# Mutating a nanobody against a DUF2087 domain protein

The starting design was a nanobody (VHH) modelled against a DUF2087 domain-containing protein from Actinomycetes. All structures and binding effects described here are computational predictions, not experimental findings.

Target: MSSRSSPPTVGRRLRLPEYADEATRALFRAFVRDGRLVTLPAKSVRRVQLLDHVAQLFEPGLRYTEPVVTRILSAVYDDHATLRRALVDHGFLSRHHGVYWRSGGTVDV

Starting nanobody: EVQLVESGGGLVQPGGSLRLSCAASDYTSSIDRMGWYRQAPGKGREFVAAIYSGSYIRYADSVKGRFTISRDNSKNTVYLQMNSLRAEDTAVYYCAADEDDPSDHHYWGQGTQVTVSS

Predicted complex (target, then binder):
Amino acid sequence: MSSRSSPPTVGRRLRLPEYADEATRALFRAFVRDGRLVTLPAKSVRRVQLLDHVAQLFEPGLRYTEPVVTRILSAVYDDHATLRRALVDHGFLSRHHGVYWRSGGTVDV
Amino acid sequence: EVQLVESGGGLVQPGGSLRLSCAASDYTSSIDRMGWYRQAPGKGREFVAAIYSGSYIRYADSVKGRFTISRDNSKNTVYLQMNSLRAEDTAVYYCAADEDDPSDHHYWGQGTQVTVSS
Repeated sequence: MSSRSSPPTVGRRLRLPEYADEATRALFRAFVRDGRLVTLPAKSVRRVQLLDHVAQLFEPGLRYTEPVVTRILSAVYDDHATLRRALVDHGFLSRHHGVYWRSGGTVDV
Repeated sequence: EVQLVESGGGLVQPGGSLRLSCAASDYTSSIDRMGWYRQAPGKGREFVAAIYSGSYIRYADSVKGRFTISRDNSKNTVYLQMNSLRAEDTAVYYCAADEDDPSDHHYWGQGTQVTVSS
């Protein structure tokens, strides 16, 4: 029996990936403290790279209501609405009628 | 303020190709991101593709392998090559751009219609 549909729980934090390259380590050093995003990067390439890591909190193939998205994002950033909007605007999440799902970002490779 | 001028939309049969163009002008700082969004009748606006300074590119999952975004920095012009078009690609396509400014304004073009119909 598999629990592949289990969504992330409230309180999950951003983690530096095991075997992260230097670019990823530098990104986390600059913008992440204690598993939380300190600020969104002003430069859009760095912002998008960081958003890809935030998107990993969401499992491909699952559907999320907005309250669940809010709880997941609030665990990693105070301004969850700005973060949610950025994930949609940059193509990591899609939404329709209050339901969100992963539609972009790095997956199983 | 940034002005975006789109072109290249039209009517095409399934499996066909179109190339969209969007030129930016009247910017006060360098253009950071240029990209494409689309809106089908009765649906919300959906991300399609974007290219960032430094040639970093992202695509929506639904268009990967069929659409290619590129940018001519000397003209601040972004292109979307759309191949293997399908009926579900029918939409108004909007160009978008962000200036490299903390204000992070989103600028939008007027939109160009793409219709894929047999």

Residues are numbered sequentially along each chain, not by an antibody scheme. The nanobody sat across two helical stretches of the target and nearby loops. From CDR2, Tyr52 and Tyr56 packed on target Val45 and Val48, with Tyr52 also reaching target His90, while Arg58 lay against target Phe92. From CDR1, Asp32 hydrogen-bonded to target Ser44 and Arg33 rested on His90. Framework residues Tyr37, Phe47 and Asp61 met target Asp89, His90 and Gly91, and Ser103, respectively.

Each mutant was built on and compared with the reference, the best design up to that point. Mutations are always in the nanobody.

1. Tyr52→Arg + Ser53→Leu + Asp104→Asn. Tyr52 had packed on target Val45, Val48 and His90 and hydrogen-bonded to the histidine. Ser53 only grazed Val45, and Asp104 in CDR3 had no lasting contact. The result was a predicted loss, with no reliable pose. Arginine probably suited the valines poorly, though three simultaneous mutations left the cause open.

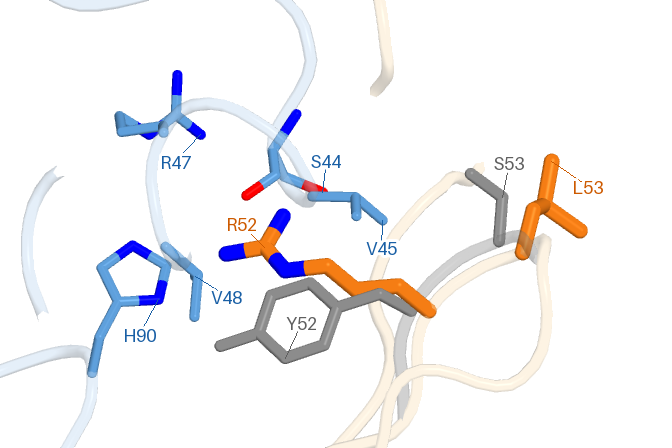
Tyr52→Arg and Ser53→Leu overlaid on the reference pose near target Val45, Val48 and His90, with old side chains gray, new ones orange and target residues blue. These views use one predicted model apiece and draw its polar contacts as dashes; the discussion ignores those that don't recur across predictions.

2. Tyr52→Val + Arg58→Met. Besides the tyrosine, this replaced an arginine that packed on target Phe92 and hydrogen-bonded to the backbone of His90 and Gly91. Predicted affinity decreased, and the binding mode was uncertain. Both new side chains were hydrophobic, but neither could have supplied the original hydrogen bonds.

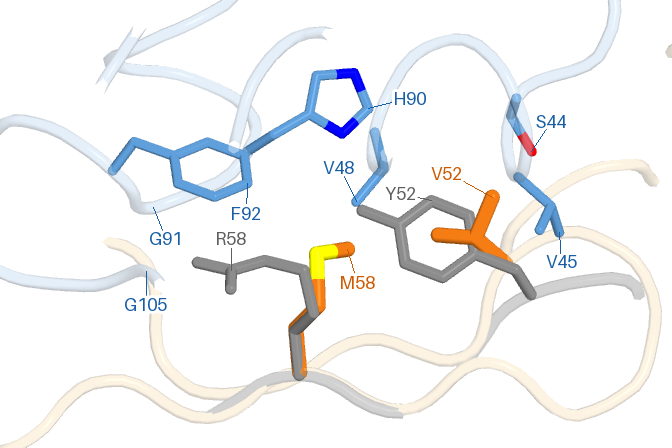
Tyr52→Val and Arg58→Met overlaid on the reference pose near target Val48, His90 and Phe92.

3. Tyr52→Ser + Ser53→Val. These neighbors had both faced target Val45, the tyrosine closely and the serine marginally. The mutant was predicted to bind worse and could not be placed with confidence. Serine kept a hydroxyl but was probably too short to reach target His90 or cover the valines.

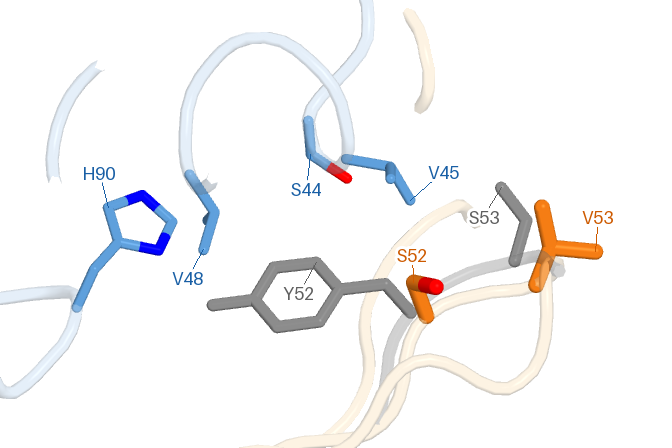
Tyr52→Ser and Ser53→Val overlaid on the reference pose near target Val45, Val48 and His90.

4. Asp32→Asn + Ser53→Val. Asp32 had hydrogen-bonded to target Ser44, and Ser53 had brushed Val45. Computed binding went down, without a dependable pose. Asparagine accepts hydrogen bonds less strongly than aspartate, which may have mattered, but the valine could also have been responsible.

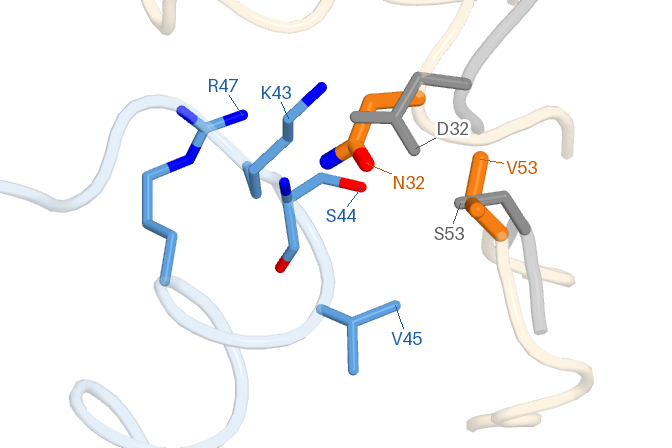
Asp32→Asn and Ser53→Val overlaid on the reference pose near target Lys43, Ser44 and Val45.

5. Tyr52→Thr. Only the ring bridging the target's valines and His90 was replaced. This was predicted to be damaging, and no convincing pose emerged. The single mutation showed that position 52 mattered in its own right, presumably because a small side chain cannot span both helical stretches.

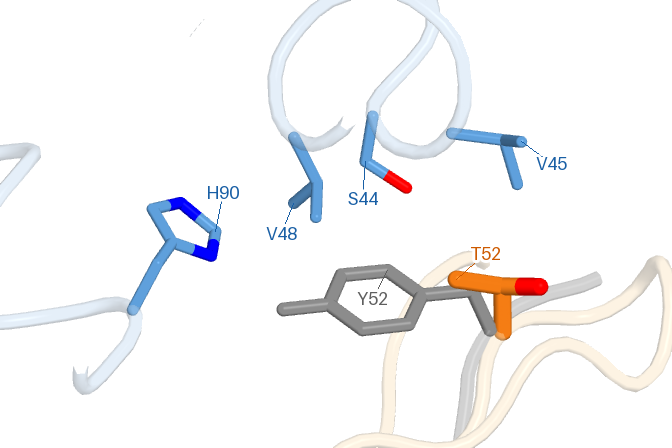
Tyr52→Thr overlaid on the reference pose near target Val45, Val48 and His90.

6. Ser53→Asp. The serine had sat at the interface's edge, just touching target Val45. A predicted gain made this mutant the reference. Asp53 hardly touched Val45 either, but nanobody Tyr56 now packed on target Gln49. The aspartate may have adjusted CDR2 or complemented nearby positive charge; its direct contacts did not explain the gain.

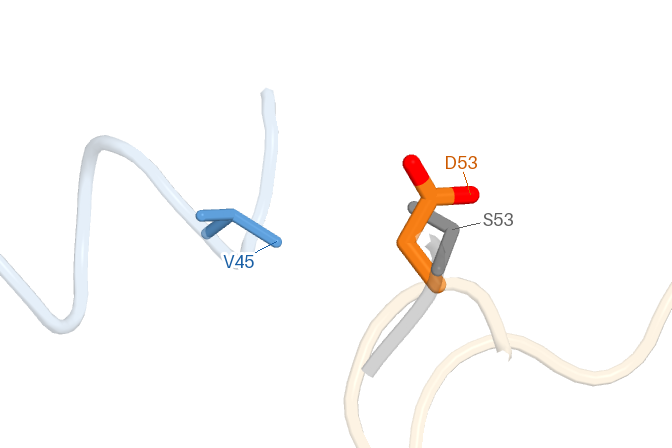
Ser53→Asp beside target Val45.

7. Tyr52→Arg + Arg58→Gln + Asp104→Ser. In the new reference, Tyr52 contacted target Val48 and His90, Arg58 contacted Val48, Phe92 and the His90 backbone, and Asp104 skimmed target Arg47. Predicted affinity decreased sharply, leaving no trustworthy pose. Removing both large side chains from Val48 probably stripped away much of the packing.

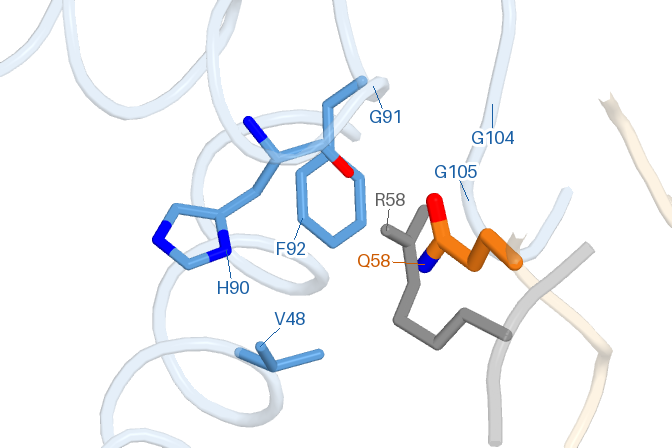
Arg58→Gln near target Val48, His90 and Phe92.

8. Arg58→Leu + Asp100→Glu + His106→Arg. Arg58 had lain on target Val48 and Phe92 and bonded to the His90 backbone, while neither CDR3 residue had a steady partner. The predicted loss was large and the pose unresolved. Leucine gave up a hydrogen bond and Arg106 added charge to CDR3, but no mutation could be singled out.

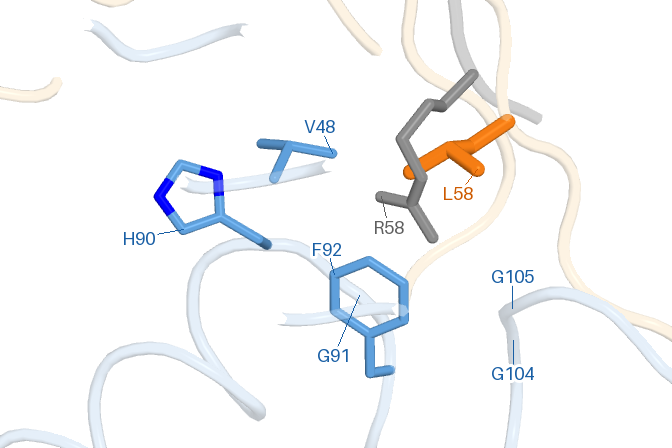
Arg58→Leu near target Val48, His90 and Phe92.

9. Arg33→Tyr + Arg58→Asn + Ser103→Asp. Both arginines had contacted target His90, Arg58 also reaching Val48 and Phe92, while the nanobody's Ser103 had no regular partner. Computed binding barely moved, so the reference stayed. Tyr33 packed on His90, Asn58 kept only the backbone hydrogen bond, and Asp103 remained free. New contacts from nanobody Asp32 and Tyr52 around target Ser44 may have offset the lost packing.

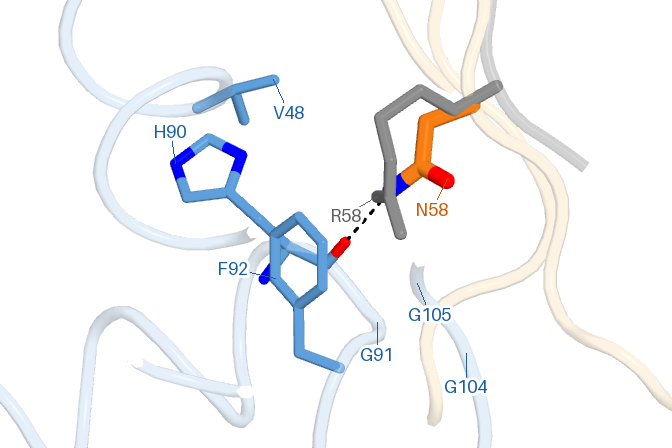
Arg58→Asn near target Val48, His90 and Phe92.

10. Arg33→Phe + Asp100→Glu. Arg33 had rested on target His90, and Asp100 had made no consistent contact. The pair was predicted to be tolerated, without displacing the reference. Phe33 took over the His90 packing, Glu100 formed a salt bridge with target Lys43, and nanobody Asp32 engaged Ser44 more fully. Exposed salt bridges often add little, because water competes for both charges.

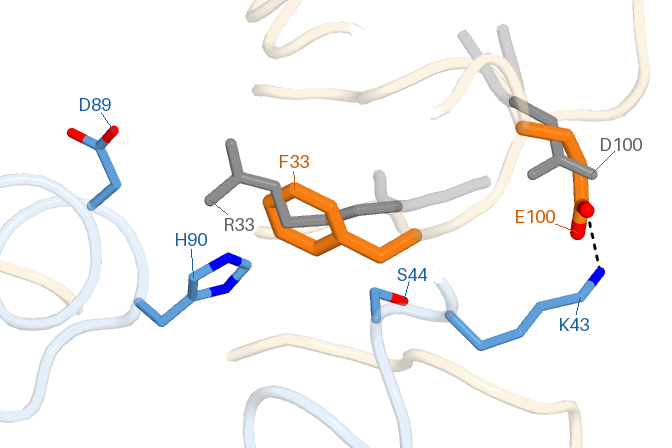
Arg33→Phe and Asp100→Glu near target Lys43, Ser44 and His90.

11. Arg33→Phe. Here the arginine on target His90 was exchanged alone. Predicted affinity was essentially unchanged, and the reference was kept. The ring packed on His90, nanobody Asp32 and Tyr52 gained contacts with target Ser44, and Asp100 reached Lys43 without being lengthened. Position 33 apparently needed a packing surface rather than a charge.

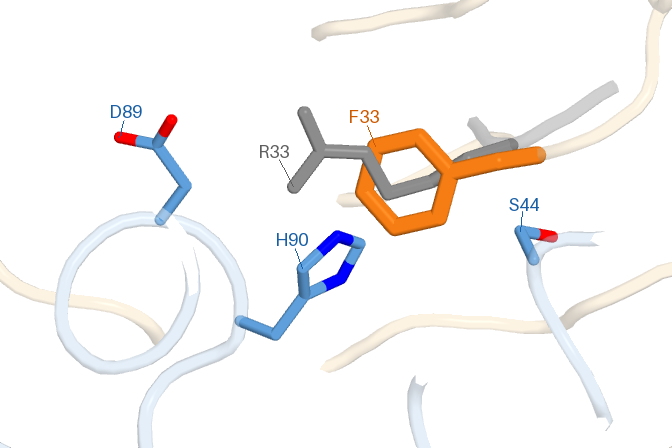
Arg33→Phe near target Ser44, Asp89 and His90.

12. Tyr52→Glu + Tyr56→Leu. Tyr52 had covered target Val48 and His90, and Tyr56 had covered Val45 and Gln49. The mutant was predicted to bind far worse, with no credible pose. Losing both rings while putting a carboxylate beside the valines was the likely cause, although Leu56 was never tested separately.

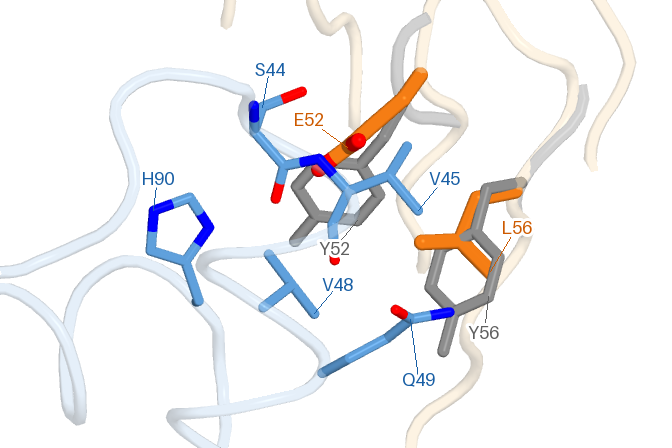
Tyr52→Glu and Tyr56→Leu overlaid on the reference pose near target Val45, Val48, Gln49 and His90.

13. Arg33→Phe + Arg58→Asn. Arg33 had packed on target His90, and Arg58 had combined a bond to its backbone with packing on Val48 and Phe92. Computed binding went up, and this became the reference. Phe33 and Asn58 preserved the His90 contacts, while nanobody Asp32 and Tyr52 packed on target Ser44. Since Phe33 alone had been neutral, Asn58 evidently helped in its company, perhaps by removing more positive charge. The contacts did not explain why the similar mutant 9 had been neutral.

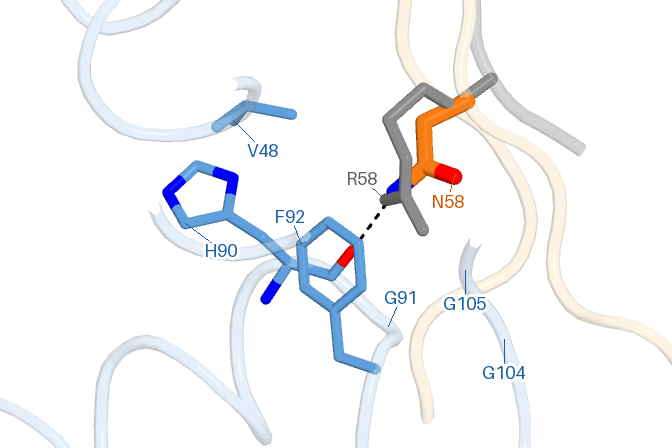
Arg58→Asn beside target His90, Gly91 and Phe92.

14. Ser55→Asp + Asn58→Leu + Asp100→Glu. Ser55 in CDR2 had no stable contact, Asn58 bonded to the target's His90 backbone, and Asp100 paired with target Lys43. The combination was predicted to be advantageous and was carried forward as the reference. Leu58 traded the hydrogen bond for packing on target Val48 and Phe92, a plausible hydrophobic fit. Glu100 kept the salt bridge, and Asp55 found no partner. Leu58 and Glu100 had also appeared in mutant 8, so that loss probably reflected Arg106 or the different background.

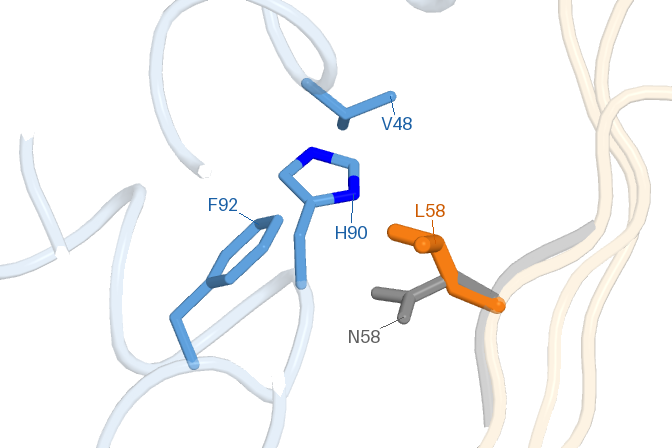
Asn58→Leu near target Val48, His90 and Phe92.

15. Asp32→Gln + Tyr52→Asn. Asp32 now hydrogen-bonded to both the side chain and backbone of target Ser44, and Tyr52 spanned Ser44, Val45, Val48 and His90. Computed binding fell steeply, and the pose became uncertain. The two amides probably reproduced neither the carboxylate's close fit nor the ring's broad surface.

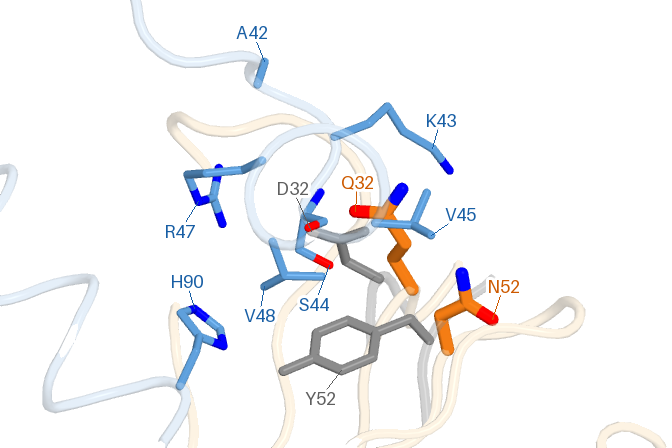
Asp32→Gln and Tyr52→Asn overlaid on the reference pose near target Ser44, Val45, Val48 and His90.

16. Asp32→Glu + Asp53→Thr + Ser103→Leu. Asp32 had held target Ser44, Asp53 had by now formed a salt bridge with target Lys43, and the nanobody's Ser103 lacked a partner. A large predicted loss followed. Glu32 kept the Ser44 hydrogen bonds and packed on Lys43, but Thr53 only grazed Val45, Leu103 made no steady contact, and nanobody Phe33 left target His90. The missing salt bridge, a CDR1 shifted by the longer glutamate, or both may have been responsible.

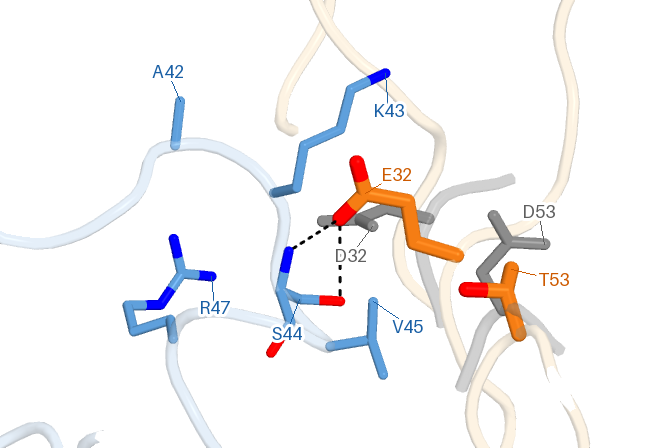
Asp32→Glu and Asp53→Thr near target Lys43, Ser44 and Val45.

17. Tyr52→Thr + Leu58→Trp + Ser103→Ile. Tyr52 and Leu58 had shared target Val48, also reaching His90 and Phe92 respectively, while nanobody Ser103 remained unengaged. These mutations were predicted to be severely damaging, and no pose was well supported. Thr52 had already caused a predicted loss alone, and the bulky tryptophan may have added crowding.

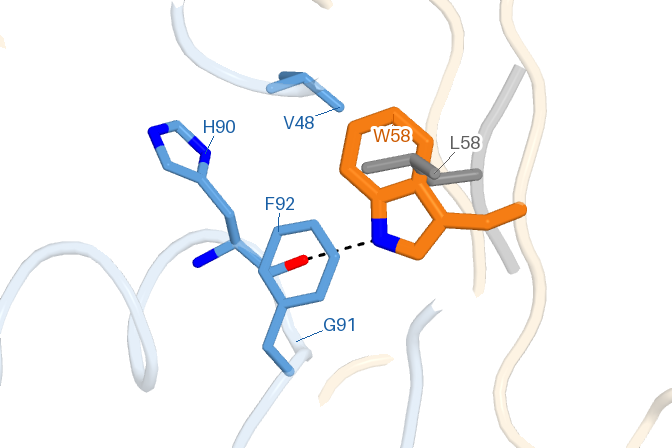
Leu58→Trp near target Val48, His90 and Phe92.

The best design overall was mutant 14, carrying Arg33→Phe + Ser53→Asp + Ser55→Asp + Arg58→Leu + Asp100→Glu. It was predicted to bind far better than the starting nanobody, with a confidently modelled interface.

Final nanobody: EVQLVESGGGLVQPGGSLRLSCAASDYTSSIDFMGWYRQAPGKGREFVAAIYDGDYILYADSVKGRFTISRDNSKNTVYLQMNSLRAEDTAVYYCAADEEDPSDHHYWGQGTQVTVSS

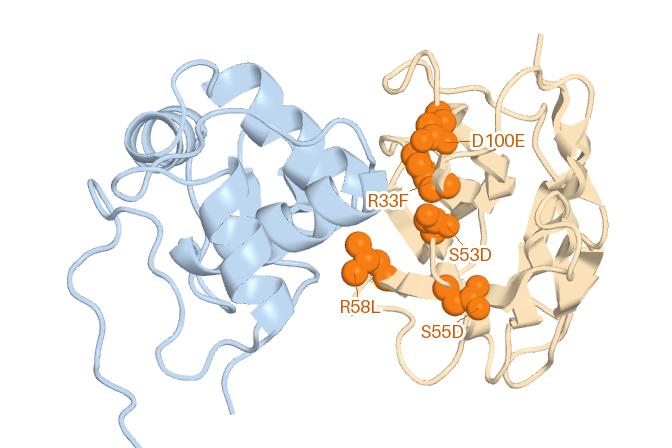
The final complex, with the target pale blue, the nanobody pale orange and side chains that differ from the start as orange spheres.

Against this target, the predictions favored a core of aromatic and hydrophobic side chains bordered by acidic ones. Nanobody Tyr52 was central, covering target Ser44, Val45, Val48 and His90 and hydrogen-bonding to the histidine. Around it, the best design placed Tyr56 on target Val45, Val48 and Gln49, Phe33 on Ser44 and His90, and Leu58 on Val48 and Phe92. Positions 33 and 58 were more flexible in what they accepted, and the outcome depended on the accompanying mutations.

At the border, the predictions favored a short carboxylate at position 32 for target Ser44, and acids at 53 and 100 for target Lys43, with aspartate or glutamate serving at 100. Framework Tyr37, Phe47 and Asp61 kept their contacts but were never varied. The changes to avoid were replacing Tyr52 with a small or charged side chain and, less certainly because they were never tested alone, altering Asp32 or removing the charge at position 53.